# Nanobody mutations against a PIN domain-containing protein

Target, a PIN domain-containing protein: MSESNIQRPTLLFDTTVLSHFARADRLDVLSDLVIAERCGTTEVVKHELRQGTAQYPALADALDLSWLDIIPLESAEALVSFAKWARRMGMGDRNLGEASVFAAAEQCGGTVITDDRDAVRVGRAHGIDVHGTVWLLAGACRNGKLTEVSASTLIDTLRATNMRLPCTGAEFGSFVRAHGLL

Starting design, a nanobody numbered sequentially along the chain: QVQLVESGGGVVQTGDSLMLSCTVSGHTSDVLFVGWFRQTPRKQREFVAAIFSLAPLSIYGNSVKGRFTVSRDNAKNMVYLRMNSLKPEDTAVYFCAVDVEGIDSLYPPGQWDYWGQGTQVTVSS

Backbone model:
């Protein structure tokens, strides 16, 4: 039996991360940072981004990213998984995108990238590899894809969109070293 | 408590279309799936289709895939089963059901928490 040529994603992005990079006009930067990765999201996340264009027209830029695969949740097993994650996360409209991404991770693996503290806690409690944007930036710095100065600047640009991050740009260096990320 | 009432059954000819409705009422905040099953005499209830309540995602049984469509109207608390290209083997009592407590699989009838009384569909040659 030949092995399937379907490639599993290494990173899965939620609505919040994609939204703030779009609002900051930094989706091209994100693309460069993850160029060696197989990146995915879900149709539920795309739907949430599309709905958000009413308030933030820039979110339209996140709808057709060539580097971001859509992981289907079309099997019975996938929908049962999605329902389970939705219950874990409180079943609000805002949580459906995140629940779908965790369901995708459960089905095909990968690291979920989200900056929602409750999503991180719930995902890790149920065995999903979950990290935030600062972790992603630290990895890019470690791999020589981004300088610490550029990461600090990017953090402040993202924070200007009211993105909740665990540190400011000025704090990035000390934060990542204190947490063993660099 | 969740209450379900099916309607729209009847007698039709092979090749016809028919739409069934399921009114879902009561304490629906925990309903994540609304499903359709069917049963012929002397057989177990067979999974037909289900729709996820929080997003427009659906699953179909193999014997109906491509012919049947499940949909919902949240404003009316209704779930629909549109049945196209009907065949005599589609003759059955059709039931809607809901999941409120969580399920591990959509297919076994025993996983579903509340059921309607059923509506008869008869497809003549």
């Amino acid at each position: 039996m030949s092995e399937s040529n379907i490639q599993r994603p290494t990173l899965l992005f939620d609505t919040t991360v994609l939204s703030h990079f779009a609002r900051a006009d930094r989706l091209d930067v994100l693309s460069d940072l993850v160029i060696a990765e197989r990146c995915g999201t879900t149709e539920v996340v795309k739907h949430e981004l599309r709905q958000g264009t009413a308030q933030y027209p820039a979110l339209a830029d996140a709808l057709d990213l060539s580097w971001l695969d859509i992981i289907p949740l079309e099997s019975a097993e996938a929908l049962v998984s999605f329902a389970k994650w939705a219950r874990r996360m409180g079943m609000g409209d805002r949580n459906l995108g995140e629940a779908s991404v965790f369901a995708a991770a459960e089905q095909c693996g990968g690291t979920v990238i989200t900056d929602d503290r409750d999503a991180v806690r719930v995902g890790r409690a149920h065995g999903i590899d979950v990290h935030g944007t600062v972790w992603l930036l630290a990895g890019a710095c470690r791999n020589g894809k981004l300088t610490e100065v550029s990461a600090s600047t990017l953090i402040d640009t993202l924070r200007a969109t009211n993105m909740r991050l665990p540190c400011t740009g000025a704090e990035f260096g000390s934060f990542v070293r204190a947490h063993g990320l660099l | 408590q969740v209450q379900l009432v099916e309607s729209g059954g009847g007698v039709v000819q092979t090749g016809d279309s028919l739409m069934l409705s399921c009114t879902v009422s009561g304490h629906t905040s925990d309903v994540l799936f609304v499903g359709w099953f069917r049963q012929t005499p002397r057989k177990q209830r067979e999974f037909v289709a289900a729709i996820f309540s929080l997003a427009p995602l659906s699953i179909y049984g193999n014997s109906v895939k491509g012919r049947f469509t499940v949909s919902r109207d949240n404003a009316k608390n209704m779930v629909y089963l549109r049945m196209n290209s009907l065949k005599p083997e589609d003759t059955a009592v059709y039931f809607c059901a809901v999941d409120v407590e969580g399920i591990d699989s959509l297919y076994p009838p025993g996983q579903w928490d509340y059921w309607g009384q059923g509506t008869q569909v008869t497809v003549s040659s």

The structures and binding effects described here are model predictions, not laboratory findings.

1. The first design carried p.Phe33Trp, a mutation in CDR1 of the binder, and it was inferior to the starting design by the score. Phe33 had rested against Leu79, Val80 and Ala83, a nonpolar stretch of target helix. Trp33 kept Leu79 and Ala83 but lost Val80. Elsewhere, binder Asp99 lost its salt bridge with target Arg87, Ile59 lost Ser75 and Leu106 lost Ala76, while Leu54 gained Met91. Tryptophan is also aromatic but larger, so the likely problem was size: the bulkier ring seems to have suited this site less well. The starting design remained the incumbent.

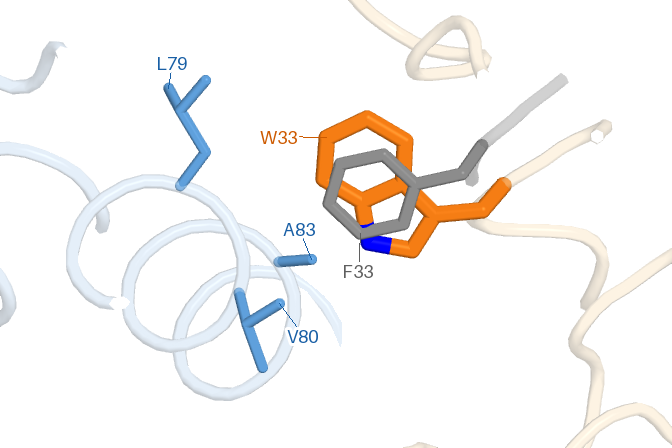
Close-up of p.Phe33Trp with target residues Leu79, Val80 and Ala83; the old side chain is gray, the new one orange and the target's residues blue. Only one of the repeated predictions is pictured each time, with dashes for its possible hydrogen bonds; only those that persist from model to model count as bonds in the text.

2. The second design carried p.Ser105Phe in CDR3, and it was far less likely to bind, by the model. In the incumbent, Ser105 was a small polar residue that only grazed target Val80. With Phe105 the model gave no reliable placement of the binder on the target, so there were no new contacts to interpret. A plausible inference is that the loop had no room here for a large aromatic ring. The incumbent was unchanged.

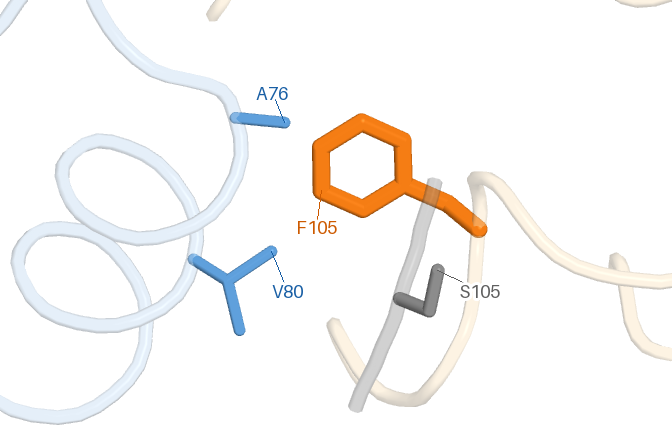
Close-up of p.Ser105Phe, with the variant laid onto the earlier design's pose, and target residues Ala76 and Val80.

3. The third design carried p.Ser53Thr in CDR2, and its predicted affinity was higher than the incumbent's. Neither Ser53 nor Thr53 made a steady contact with the target, and no other contact was recorded as changing. Threonine keeps the hydroxyl of serine and adds one methyl group, but the contacts do not show why that should have helped. The gain is best treated as unexplained. This design became the new incumbent, so Thr53 was carried forward.

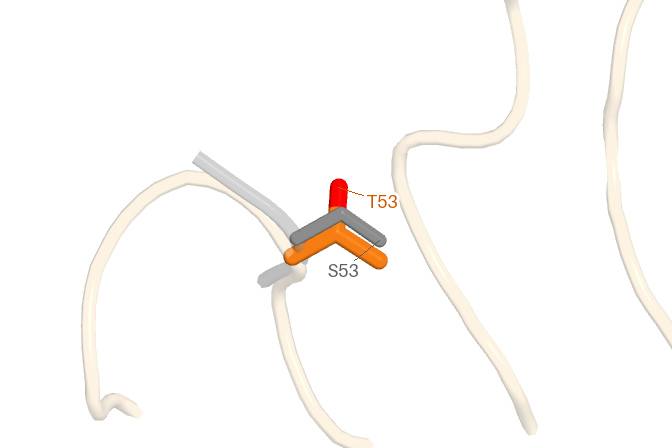
Close-up of p.Ser53Thr, with no target residue close enough to be drawn.

4. The fourth design carried p.Ile59Leu in CDR2, and it was predicted to destabilize the complex relative to the incumbent. Ile59 had sat against target Ser75, Ala76 and Leu79, where a loop meets a helix, and Leu59 touched the same three residues. The two side chains have the same number of atoms and are both nonpolar, so neither size nor polarity separates them. The contacts leave the loss unexplained, and it shows that an unchanged contact list does not guarantee an unchanged prediction. Ile59 stayed in the incumbent.

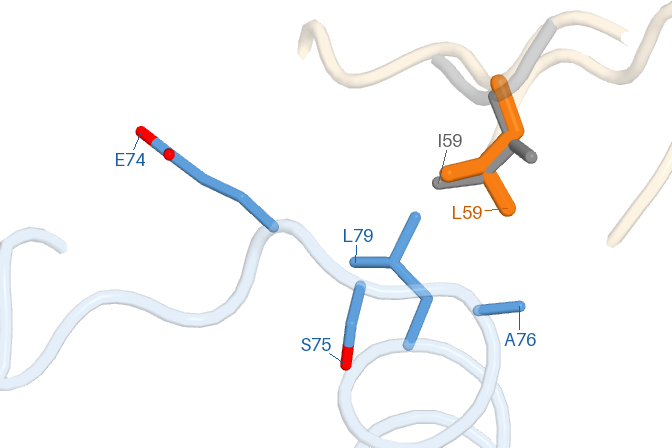
Close-up of p.Ile59Leu with target residues Glu74, Ser75, Ala76 and Leu79.

5. The fifth design carried p.Tyr107Phe in CDR3, and the score placed it level with the incumbent. Tyr107 had leaned on target Ala76, and Phe107 did the same. The mutation removes a hydroxyl and keeps the aromatic ring. Since alanine offers only a small nonpolar surface, the hydroxyl probably contributed little here. With no clear gain, the incumbent kept Tyr107.

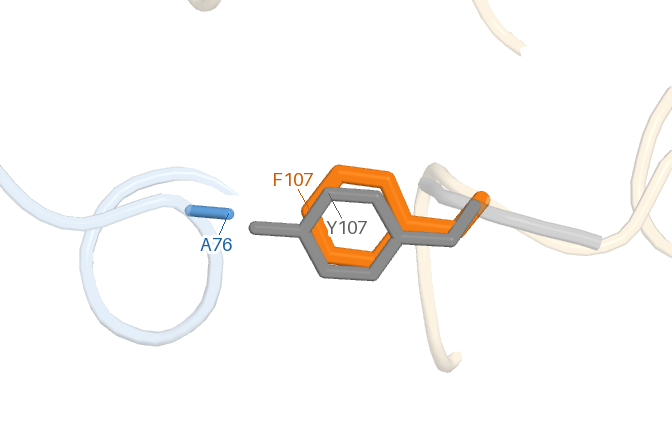
Close-up of p.Tyr107Phe with target residue Ala76.

6. The sixth design carried p.Leu32Asn in CDR1, and it was expected to be a weaker binder than the incumbent. Leu32 had nestled among target Ala83, Arg87 and Met91. Asn32 lost Ala83 and made only slight contact with Arg87 and Met91. Two other links to Arg87 also disappeared: the hydrogen bond from the backbone of binder Asp30 and the salt bridge from binder Asp99. Leu57 gained Phe82, which evidently did not compensate. The likely reason is polarity, as asparagine is a poor substitute for leucine against a largely nonpolar patch. The incumbent kept Leu32.

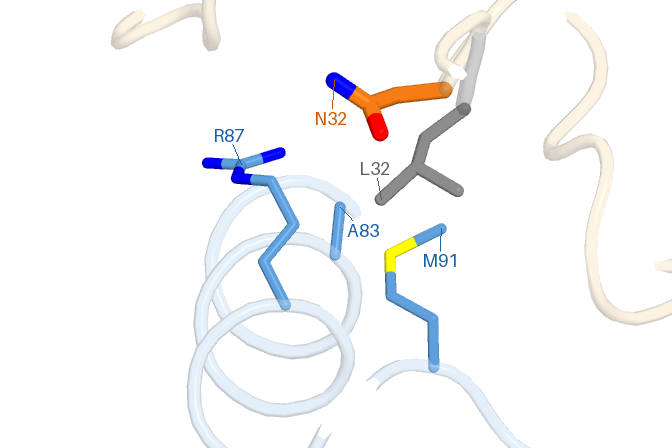
Close-up of p.Leu32Asn with target residues Ala83, Arg87 and Met91.

7. The seventh design carried p.Ser29Glu in CDR1, and its predicted affinity was about the same as the incumbent's. Ser29 lay at the margin of the interface, with only a light touch on target Met91, and Glu29 was no closer. The mutation introduces a negative charge, but methionine is uncharged and offers it no partner, which probably explains why so little changed. The incumbent kept Ser29.

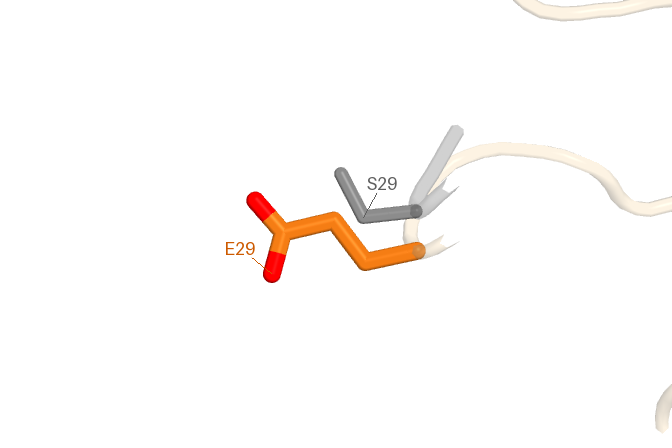
Close-up of p.Ser29Glu, with no target residue close enough to be drawn.

8. The eighth design carried p.Leu54Met in CDR2, and it was inferior to the incumbent by the score. Leu54 had rested against target Leu96, a helix residue, and Met54 did so too. Both side chains are nonpolar and similar in size, and no other contact was recorded as changing. The contacts therefore do not account for the loss. The incumbent kept Leu54.

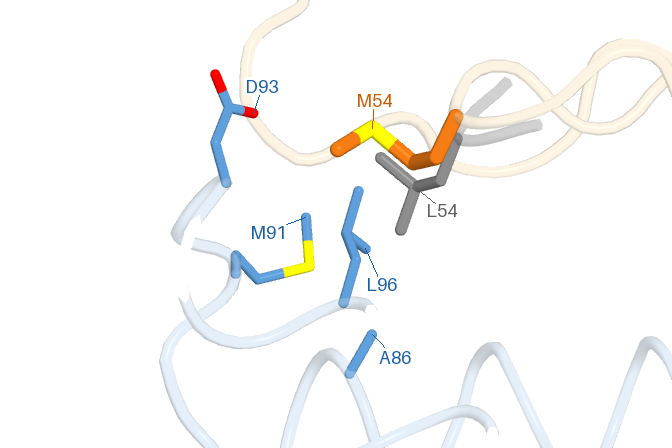
Close-up of p.Leu54Met with target residues Ala86, Met91, Asp93 and Leu96.

9. The ninth design returned to CDR1 with p.Phe33Ile, and it was less likely to bind than the incumbent, by the model. Phe33 had touched target Leu79, Val80 and Ala83; Ile33 held on to Leu79 and Ala83 but not Val80. Leu57 gained a contact with Leu73. Isoleucine is nonpolar but smaller than phenylalanine and has no ring. Tryptophan, which is larger, had also lost Val80 and also scored worse, so the two results together suggest that phenylalanine is about the right size for this site. The incumbent kept Phe33.

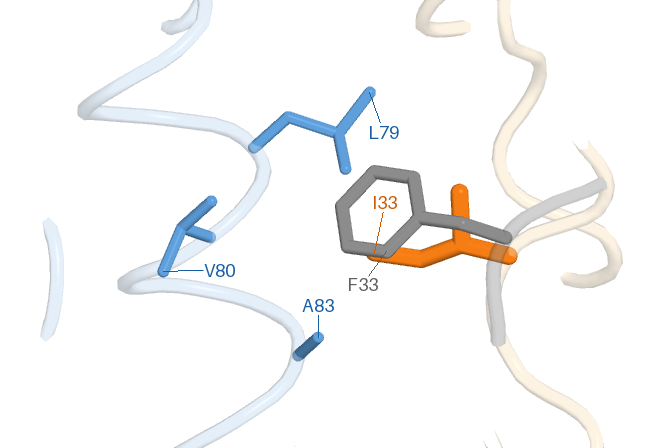
Close-up of p.Phe33Ile with target residues Leu79, Val80 and Ala83.

10. The tenth design carried p.Gly102Lys in CDR3, and it was predicted to destabilize the complex relative to the incumbent. Gly102 had brushed target Arg87, and Lys102 made no firmer contact. Meanwhile, Asp99 lost its salt bridge with Arg87 and Phe33 lost Val80, although Leu57 gained Phe82. Lysine and arginine are both positively charged, so repulsion near Arg87 is a reasonable inference. The incumbent kept Gly102.

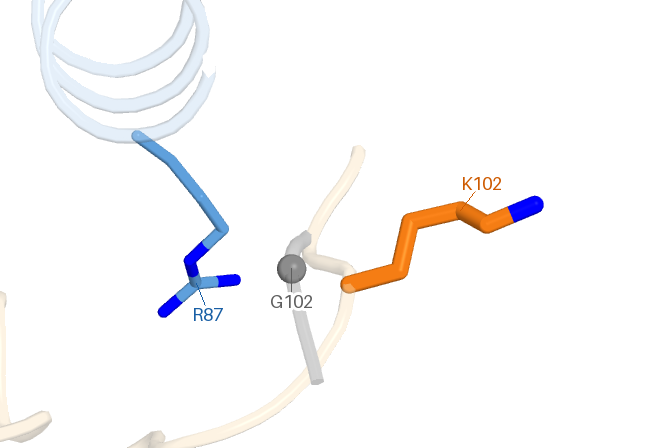
Close-up of p.Gly102Lys with target residue Arg87.

11. The eleventh design carried p.Leu57Lys in CDR2, and it was expected to be a stronger binder than the incumbent. Leu57 had rested against target Leu79. Lys57 kept that contact and added target Glu74, a loop residue, through both close packing and a salt bridge. The inference is one of charge: a positive side chain beside an acidic residue can form an attraction that leucine cannot. This design became the new incumbent, carrying Lys57 together with Thr53.

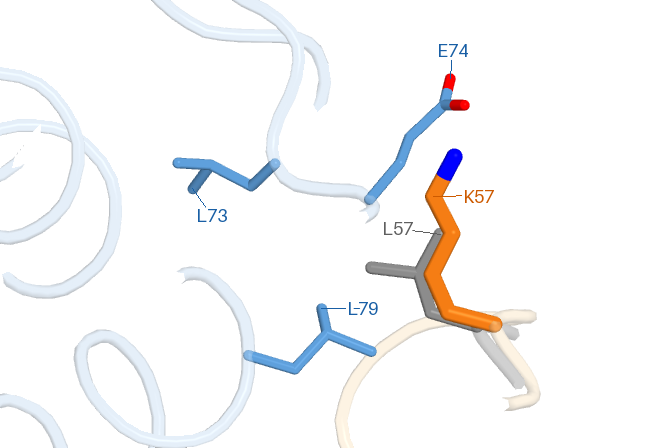
Close-up of p.Leu57Lys with target residues Leu73, Glu74 and Leu79.

12. The twelfth design carried p.Ala55Ile in CDR2, and it was superior to the incumbent by the score. Ala55 had made no steady contact with the target, whereas Ile55 settled against Phe82 on a target helix. The surroundings shifted as well. The salt bridge of Lys57 moved from Glu74 to Glu43, the backbone of Asp99 gained a hydrogen bond to Arg87, and Tyr107 lost Ala76. The larger nonpolar side chain probably helped by covering the nonpolar Phe82, though the other shifts may have contributed. This design became the new incumbent, with Thr53, Ile55 and Lys57.

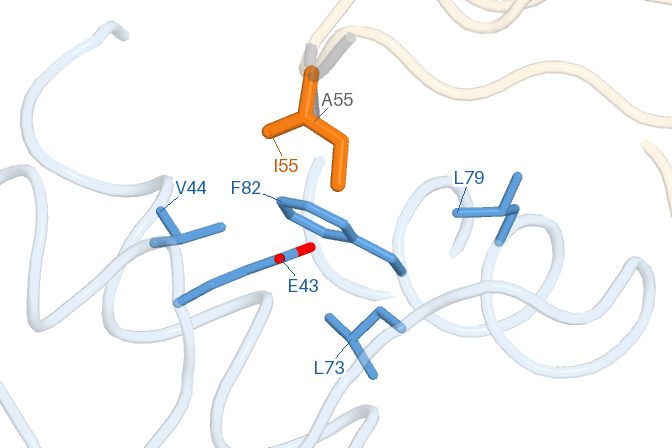
Close-up of p.Ala55Ile with target residues Glu43, Val44, Leu73, Leu79 and Phe82.

13. The thirteenth design carried p.Glu101Arg in CDR3, and its predicted affinity was essentially that of the incumbent. Glu101 had only skimmed target Arg87, and so did Arg101. The backbone hydrogen bond from Asp99 to Arg87 was lost. Reversing the charge beside an arginine might have been expected to hurt, but the contact was slight in both cases, so little was probably at stake. The incumbent kept Glu101.

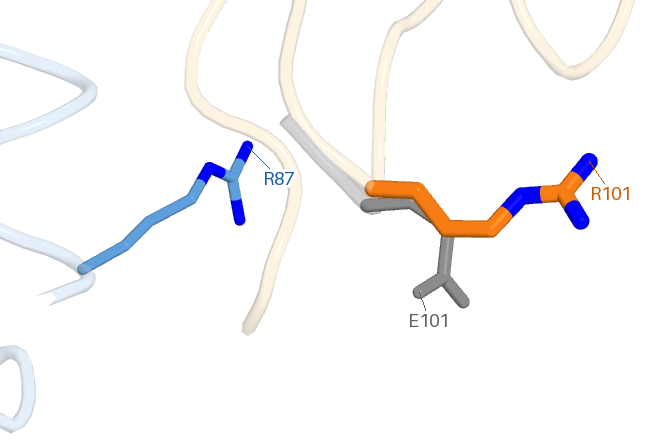
Close-up of p.Glu101Arg with target residue Arg87.

14. The fourteenth design carried p.Asp99Arg in CDR3, and its predicted affinity was lower than the incumbent's. Asp99 had held target Arg87 in two ways, by a salt bridge from its side chain and a hydrogen bond from its backbone. Arg99 had neither and only skimmed Val80. Leu32 lost Arg87, Phe33 lost Ala83 and Leu54 lost Phe82, while Ile103 gained Lys84. Charge is the likely reason, since an attractive pair was replaced by two positive side chains. The incumbent kept Asp99.

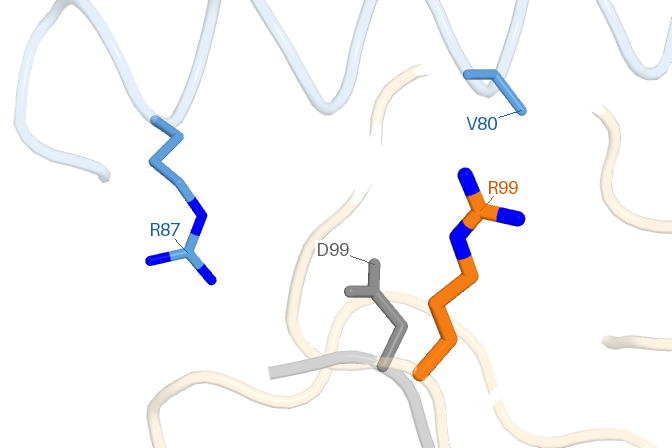
Close-up of p.Asp99Arg with target residues Val80 and Arg87.

15. The fifteenth design carried p.Leu106Lys in CDR3, and it was far inferior to the incumbent by the score. Leu106 had rested against target Ala76 and Val80, both nonpolar helix residues. Lys106 had no steady contact with the target. Leu32 also lost Met91, Phe33 lost Ala83, and Leu54 exchanged Leu96 for Ala83. A charged side chain is poorly suited to a nonpolar surface, which probably explains much of the loss. The incumbent kept Leu106.

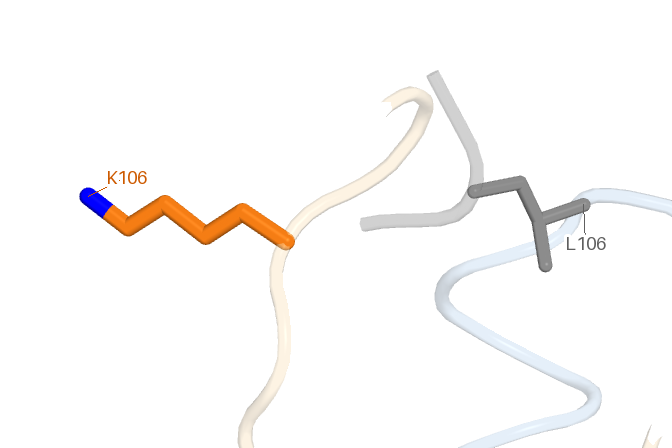
Close-up of p.Leu106Lys, with the old binder laid onto the new pose and no target residue close enough to be drawn.

The best design overall was therefore the twelfth, which combined p.Ser53Thr, p.Leu57Lys and p.Ala55Ile. By the score it was far superior to the starting design.

Final design: QVQLVESGGGVVQTGDSLMLSCTVSGHTSDVLFVGWFRQTPRKQREFVAAIFTLIPKSIYGNSVKGRFTVSRDNAKNMVYLRMNSLKPEDTAVYFCAVDVEGIDSLYPPGQWDYWGQGTQVTVSS

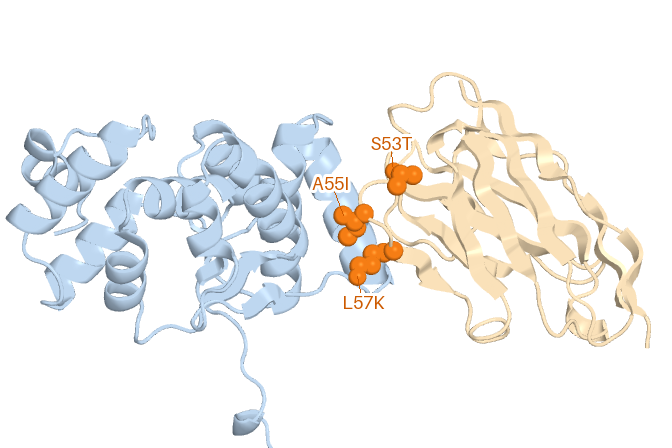
The whole final complex, with the target pale blue, the binder pale orange, and the side chains that differ from the start shown as orange spheres.

What this target wants from a binder

The predictions favor a nonpolar core set against the target helices. Phe33 serves Leu79, Val80 and Ala83, and both a larger and a smaller replacement scored worse. Leu32 and Leu106 also belong to this core; a polar residue at 32 and a charged one at 106 were unfavorable, the latter severely. Leu54 and Ile59 were preferred over close nonpolar relatives, for reasons the contacts do not reveal. At position 55, isoleucine was favored over alanine, probably because it reaches Phe82.

Charge matters around this core. The predictions favor a positive side chain at 57, near target Glu43 and Glu74, and a negative one at 99, facing target Arg87. Added positive charge near Arg87 was unfavorable at 99 and 102 but made no difference at 101, so the effect depends on position. A bulky aromatic residue at 105 is best avoided.

Positions 29, 101 and 107 tolerated the single mutation tried at each. Threonine at 53 was favored without an explanation from the contacts, and should be kept as an observation, not taught as a rule.